The target is a bacterial cyclophilin-like domain-containing protein.

Target sequence: MVSEMQIKFTSNGKTMQATLESNNAAKHFYQLLPLTLKVEDFANAEKIATLPEKLNLQGLPAGTDADAGDITYYAPWGNLALFYKQQSYANGLIKLGKITGDSQFFKSLGQADVTIEPL

Starting nanobody, numbered sequentially like the target: QVQLVESGGALVQPGGSLRLSCAASGFTVRLNTMRWYRQAPGKEREWVAGIAKYTGGTSYEDSVEGRFTISRDDARNTVYLQMNSLKPEDTAVYYCTKVTFDPYSGELIEYWGQGTQVTVSS

The predicted pose of the binder on its target:
Amino acid sequence: MVSEMQIKFTSNGKTMQATLESNNAAKHFYQLLPLTLKVEDFANAEKIATLPEKLNLQGLPAGTDADAGDITYYAPWGNLALFYKQQSYANGLIKLGKITGDSQFFKSLGQADVTIEPL
Amino acid sequence: QVQLVESGGALVQPGGSLRLSCAASGFTVRLNTMRWYRQAPGKEREWVAGIAKYTGGTSYEDSVEGRFTISRDDARNTVYLQMNSLKPEDTAVYYCTKVTFDPYSGELIEYWGQGTQVTVSS
């Protein structure tokens, strides 16, 4: 049994640790790791990347808000959404976890692939 | 029944090489993300390398990148860890693992082998 799901982002030589929630979507996401993803900026607030499969949403709320540093999943499009600005409640948005350091880390992503690994 | 059996651990000198094998049964390796972990005496276990299901994309812990290579043989249902340029700090029991998410129970289930001892000393 994994008692605390810790992960690491690496891109262009920079790294950032994060802690995942214990919900079903976060557990499903963790099971997929490691992943290498191409991210792109969306709405000047988040970086997005399509996941290789849709996450299990059983038992989760219809949506959530998000803060800078949050790792989320947008269910309608099946993508990871990595916020560097606050996001008001959005239906279909599921919180997976949060980075442990500078909340602006995700803003710097985009030119190199992002590798996500279990710790 | 899921089984993971590691082999190939040995005593080697610094700078040496070893290839670890993980024979899997009860599931298809290509359809599952597979990982190697290691645990040195008195330390927490640590992730070493992983290979993604289907695509076979690989990733490595920083201290082993460039020295270790994870691979799989789909026909033999086996995962390998090629370890080169071994250092004393690589001394540990190495475990092959499979992590499965069960959507019905909501459980994240880890399957572990019994491990294989790698000792790097002069």
């Amino acid at each position: 049994m994994v008692s605390e799901m810790q992960i690491k982002f690496t891109s262009n030589g920079k790294t950032m640790q994060a802690t995942l929630e214990s919900n079903n979507a976060a557990k499903h996401f963790y099971q997929l790791l490691p992943l290498t993803l191409k991210v792109e900026d969306f709405a000047n607030a988040e970086k997005i990347a399509t996941l290789p499969e849709k996450l299990n949403l059983q038992g989760l709320p219809a949506g959530t808000d998000a803060d800078a540093g949050d790792i989320t999943y947008y269910a309608p499009w099946g993508n990871l959404a990595l916020f560097y600005k606050q996001q008001s409640y959005a239906n279909g948005l599921i919180k997976l976890g949060k980075i442990t350091g500078d909340s602006q880390f995700f803003k710097s992503l985009g030119q190199a692939d992002v590798t996500i690994e279990p710790l | 029944q899921v089984q993971l059996v590691e082999s190939g651990g040995a005593l080697v000198q610094p700078g040496g090489s070893l290839r670890l094998s993980c024979a899997a049964s009860g599931f298809t390796v290509r359809l599952n993300t597979m990982r190697w972990y290691r645990q040195a005496p008195g330390k927490e276990r640590e992730w070493v390398a992983g290979i993604a299901k289907y695509t076979g994309g690989t990733s490595y812990e920083d201290s082993v990148e460039g020295r270790f290579t994870i691979s799989r043989d789909d026909a033999r249902n086996t995962v390998y860890l090629q370890m080169n340029s071994l250092k004393p700090e690589d001394t540990a029991v190495y475990y092959c693992t499979k992590v499965t998410f069960d959507p019905y129970s909501g459980e994240l289930i880890e399957y572990w082998g019994q491990g294989t001892q790698v000792t790097v000393s002069s």

All structures and changes in binding described here are computational predictions, not experimental observations.

## Design 1: positions 50 and 53

With valine in place of Gly50 and asparagine in place of Lys53, both in CDR2, the nanobody ranks worse than the starting design, which remains the incumbent, or best so far. Gly50 grazes target Pro34, and the binder's Lys53 forms a salt bridge with the target's Glu53. The mutant has no reliably predicted pose. Lost charge or added bulk could be responsible, and the pair cannot distinguish them.

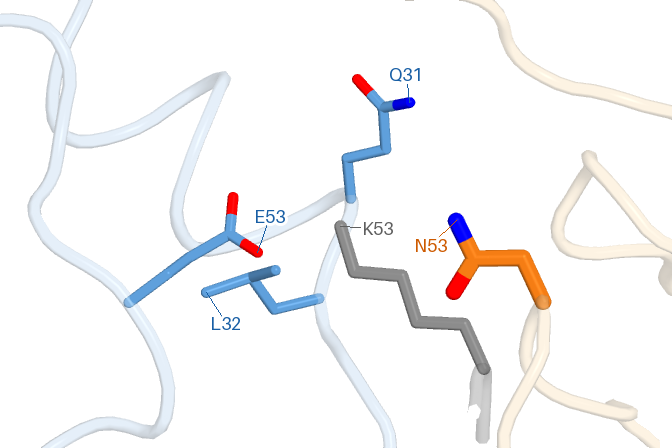
Asparagine (orange) in place of Lys53 (gray), with target Gln31, Leu32 and Glu53 (blue). In every panel, a dashed line is a polar contact in that particular model; some don't hold up in repeat predictions, and the text doesn't count them.

## Design 2: position 51

Leucine in place of Ile51 in CDR2 ranks about level with the incumbent and is not kept. Either isomer only brushes target Pro34. Binder Arg35 loses its packing against target Tyr30, at no evident cost.

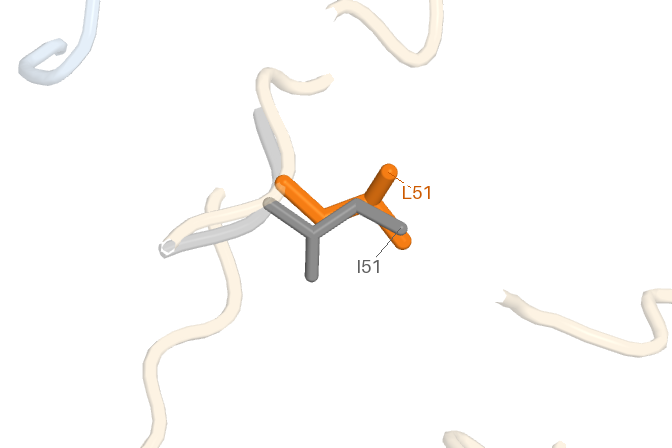
Leucine in place of Ile51, with no target residue close enough to draw.

## Design 3: position 35

Lysine in place of Arg35 in CDR1 is computed to be unfavorable. Arginine hydrogen-bonds to the target backbone at Tyr30 and Leu33 and rests against Tyr30 and Pro118, whereas the mutant cannot be placed with confidence. Lysine keeps the charge, so arginine's reach and flat, hydrogen-bonding end probably matter more.

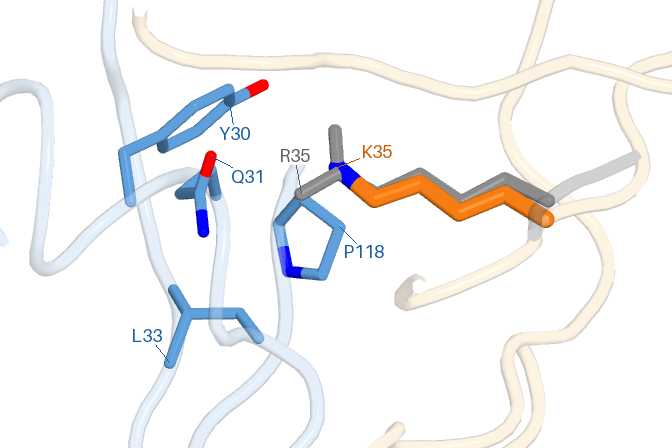
Lysine in place of Arg35, with target Tyr30, Gln31, Leu33 and Pro118.

## Design 4: position 104

Leucine in place of Tyr104 in CDR3 leaves the ranking essentially unchanged, and the incumbent stays. Neither residue makes lasting contact with the target, which likely explains the indifference.

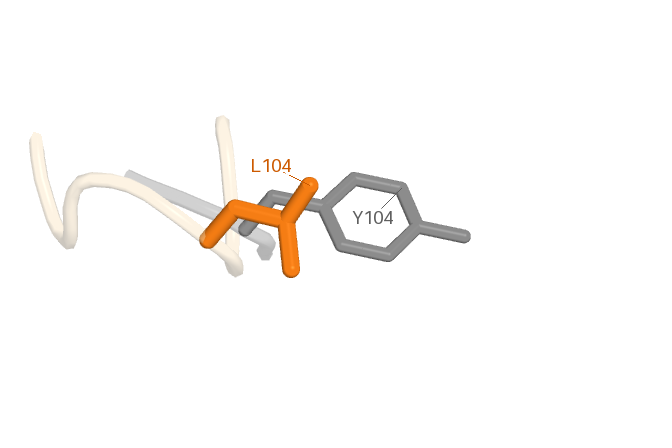
Leucine in place of Tyr104, with no target residue within drawing range.

## Design 5: position 53

Alanine in place of Lys53 comes out behind in the prediction. A methyl group cannot form the salt bridge to target Glu53, and no dependable pose emerges. This single mutation suggests that losing the lysine could alone account for design 1.

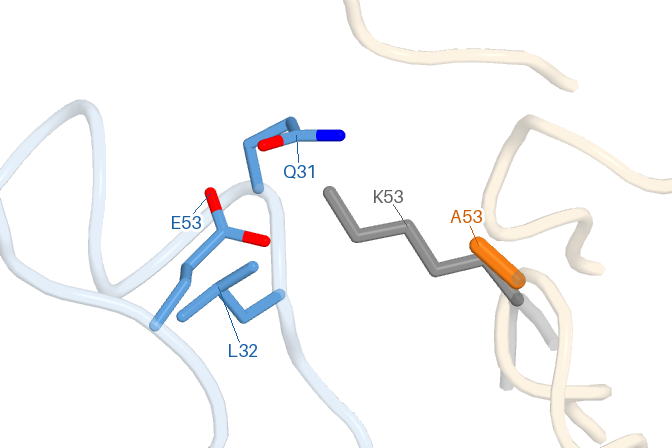
Alanine in place of Lys53, with target Gln31, Leu32 and Glu53.

## Design 6: position 99

With aspartate in place of Val99 in CDR3, the design ranks worse. Valine lies against target Gln31 and hydrogen-bonds to it through its own backbone; the mutant's placement is uncertain. Aspartate could offer the same backbone bond, so the likelier problem is the cost of shielding a charge from water.

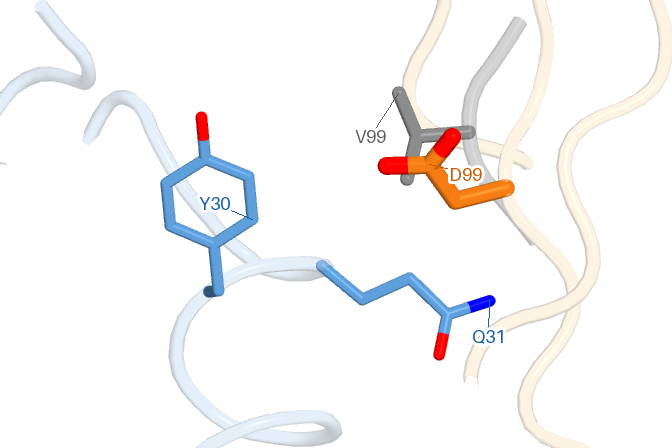
Aspartate in place of Val99, with target Tyr30 and Gln31.

## Design 7: position 33

Alanine in place of Thr33 in CDR1 ranks far better and gives a new incumbent. Threonine only skims the target stretch from Gln31 to Pro34. Alanine settles against target Leu32, and the backbone of binder Phe101 gains a hydrogen bond to target Gln31. A smaller side chain may let the two surfaces fit more closely, benefiting even another loop.

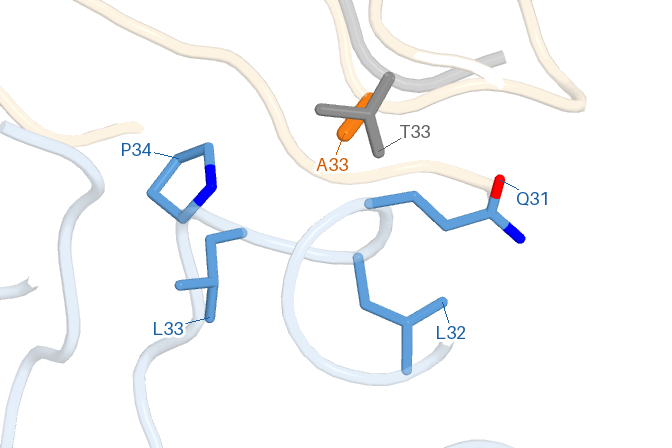
Alanine in place of Thr33, with target Gln31, Leu32, Leu33 and Pro34.

## Design 8: position 54

Leucine in place of Tyr54 in CDR2 is computed to be favorable and is carried forward with Ala33. Tyrosine has marginal contact with target Glu53, while leucine has no consistent partner. Binder Val99 gains packing against target Gln31 relative to design 7, so the benefit may be indirect.

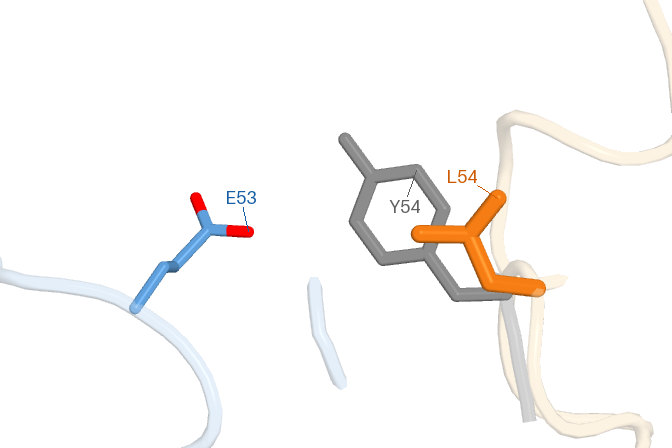
Leucine in place of Tyr54, with target Glu53.

## Design 9: position 103

Alanine in place of Pro103 in CDR3 makes no appreciable difference to the ranking, so proline stays. Both residues lightly touch target Asn56 and Gln58, and the loop apparently does not depend on proline's rigidity.

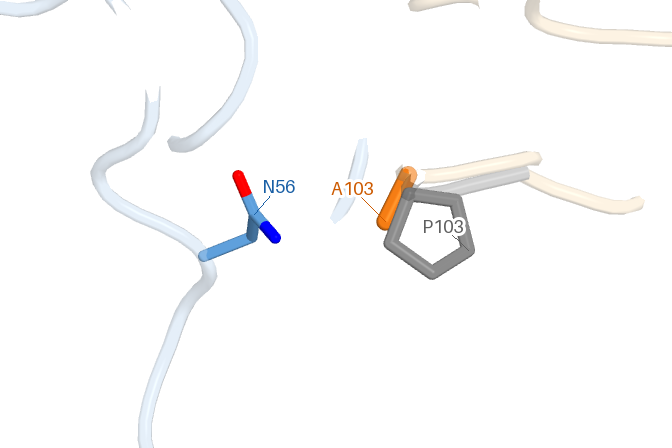
Alanine in place of Pro103, with target Asn56.

## Design 10: position 101

With tyrosine in place of Phe101 in CDR3, the design comes out behind in the prediction. Both rings nestle against target Asn24, Lys27, His28, Gln31 and Asn56, with the same backbone bond to Gln31. Tyrosine adds hydrogen bonds to both asparagines, and binder Trp47 picks up contact with target Pro34. These gains do not explain the result; perhaps stripping water from the hydroxyl costs more than its bonds return.

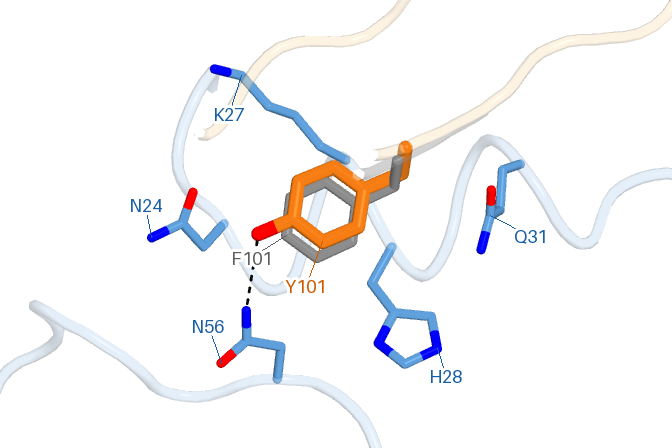
Tyrosine in place of Phe101, with target Asn24, Lys27, His28, Gln31 and Asn56.

## Design 11: positions 53 and 101

Valine in place of Lys53, together with histidine in place of Phe101, ranks far worse. Valine cannot pair with the charge of target Glu53, histidine offers a smaller, more polar ring to phenylalanine's site, and no trustworthy pose results. Each mutation's share of the loss is unknown.

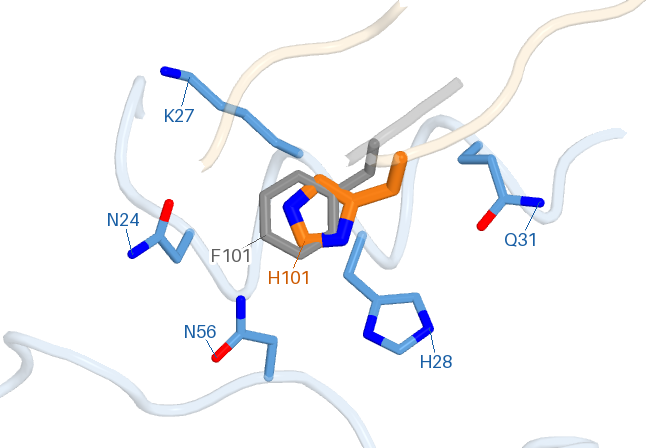
Histidine in place of Phe101, with target Asn24, Lys27, His28, Gln31 and Asn56.

## Design 12: positions 35 and 102

Tryptophan in place of Arg35 and tyrosine in place of Asp102 together come out ahead in the prediction, and both join the incumbent. Tryptophan preserves arginine's packing against target Tyr30 and Pro118 and its hydrogen bond to the Leu33 backbone, trading the bond to Tyr30 for packing against Leu33. Like arginine and unlike lysine, it presents a hydrogen-bond donor on a flat group, which may suit this site. Neither residue at CDR3 position 102 steadily contacts the target, but the gain cannot be assigned to either mutation alone.

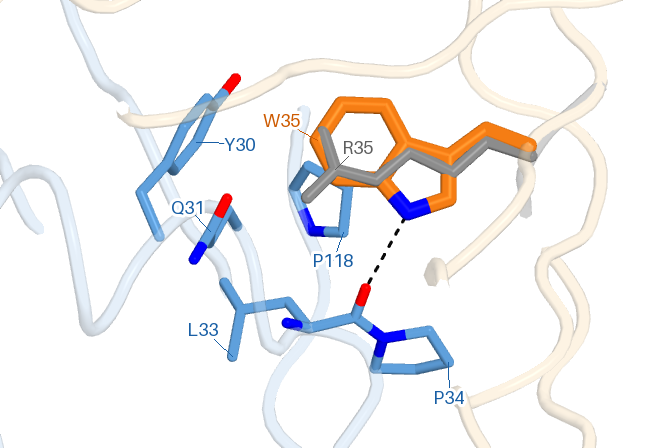
Tryptophan in place of Arg35, with target Tyr30, Gln31, Leu33, Pro34 and Pro118.

## Design 13: position 50

Glutamate in place of Gly50 is computed to be strongly unfavorable. Glycine just reaches target Pro34, and the mutant finds no convincing pose. There may be little room for a side chain here, which would also fit the valine in design 1.

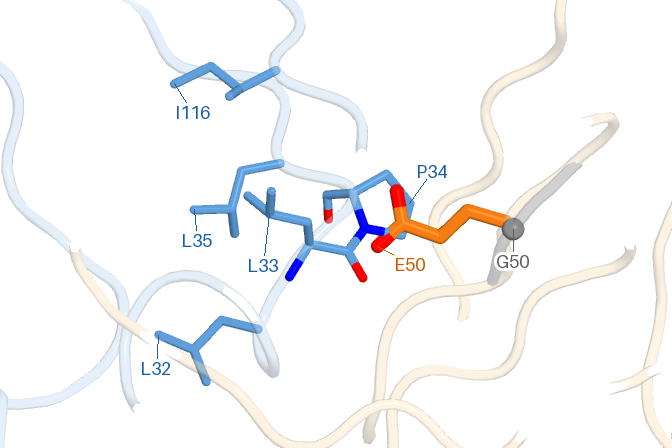
Glutamate in place of Gly50, overlaid on the earlier design's pose, with target Leu32, Leu33, Pro34, Leu35 and Ile116.

## Design 14: position 101

With threonine in place of Phe101, the design ranks far worse. Of the ring's target partners only Lys27 remains, and the pose shifts. Binder Ser59 and Val99 lose their packing against target Glu117 and Gln31, respectively, and binder Gly106 loses its backbone hydrogen bond to target Lys27. The ring thus appears to anchor the wider interface.

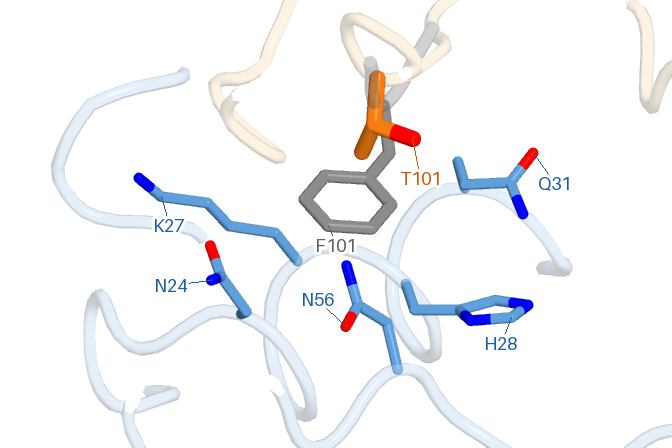
Threonine in place of Phe101, with target Asn24, Lys27, His28, Gln31 and Asn56.

## Design 15: position 108

Isoleucine in place of Leu108 in CDR3 comes out far behind in the prediction. Leucine fits against target Val2, Met5, Lys27 and Tyr30, while the mutant cannot be reliably positioned. The isomers are alike in size and hydrophobicity, so isoleucine's branch nearer the backbone probably spoils the fit.

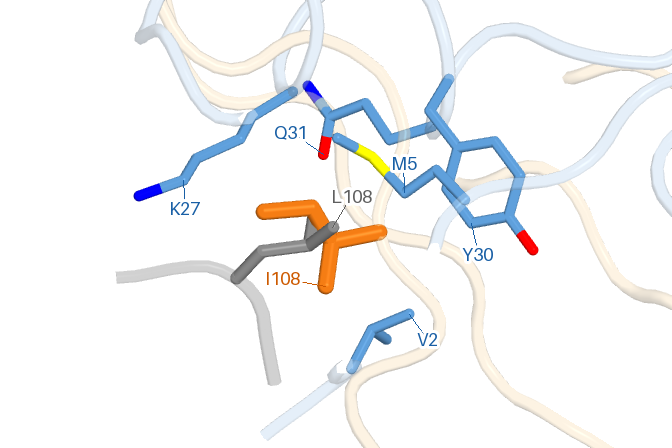
Isoleucine in place of Leu108, overlaid on the earlier design's pose, with target Val2, Met5, Lys27, Tyr30 and Gln31.

## What the predictions favor

The best overall is design 12, which ranks far better than the start and has a confidently predicted interface. It carries the new residues Ala33, Trp35, Leu54 and Tyr102.

Final sequence: QVQLVESGGALVQPGGSLRLSCAASGFTVRLNAMWWYRQAPGKEREWVAGIAKLTGGTSYEDSVEGRFTISRDDARNTVYLQMNSLKPEDTAVYYCTKVTFYPYSGELIEYWGQGTQVTVSS

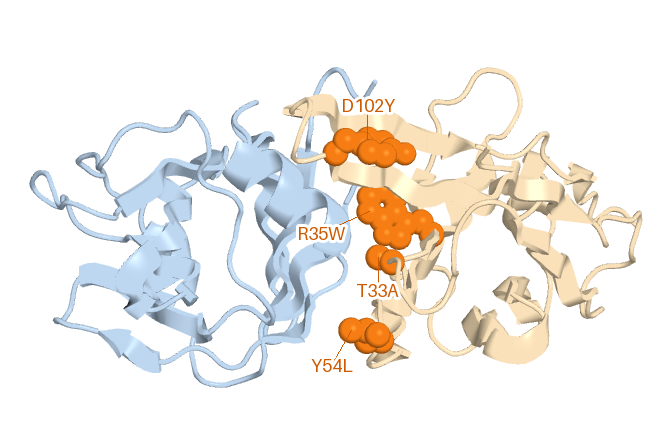
The final complex, with the target pale blue, the binder pale orange and side chains that differ from the start as orange spheres.

The predictions favor a CDR3 that lays nonpolar side chains along the target's helical stretch from Asn24 to Gln31: valine at 99, phenylalanine at 101 and leucine at 108, supported by Gly106's backbone bond. Elsewhere they favor a small residue at 33, a flat hydrogen-bond donor at 35, glycine at 50, and lysine at 53 opposite target Glu53. Binder Tyr37, Trp47 and Ser59 complete the modelled interface along target Glu117 to Leu119, though no design tests them.

Binder positions 51, 103 and 104, which have little or no contact, tolerate the mutations tried. At the interface, the predictions argue against adding bulk at 50, removing the charge at 53, introducing an acid at 99 or shrinking the ring at 101. They also disfavor seemingly conservative choices: lysine at 35, tyrosine at 101 and isoleucine at 108.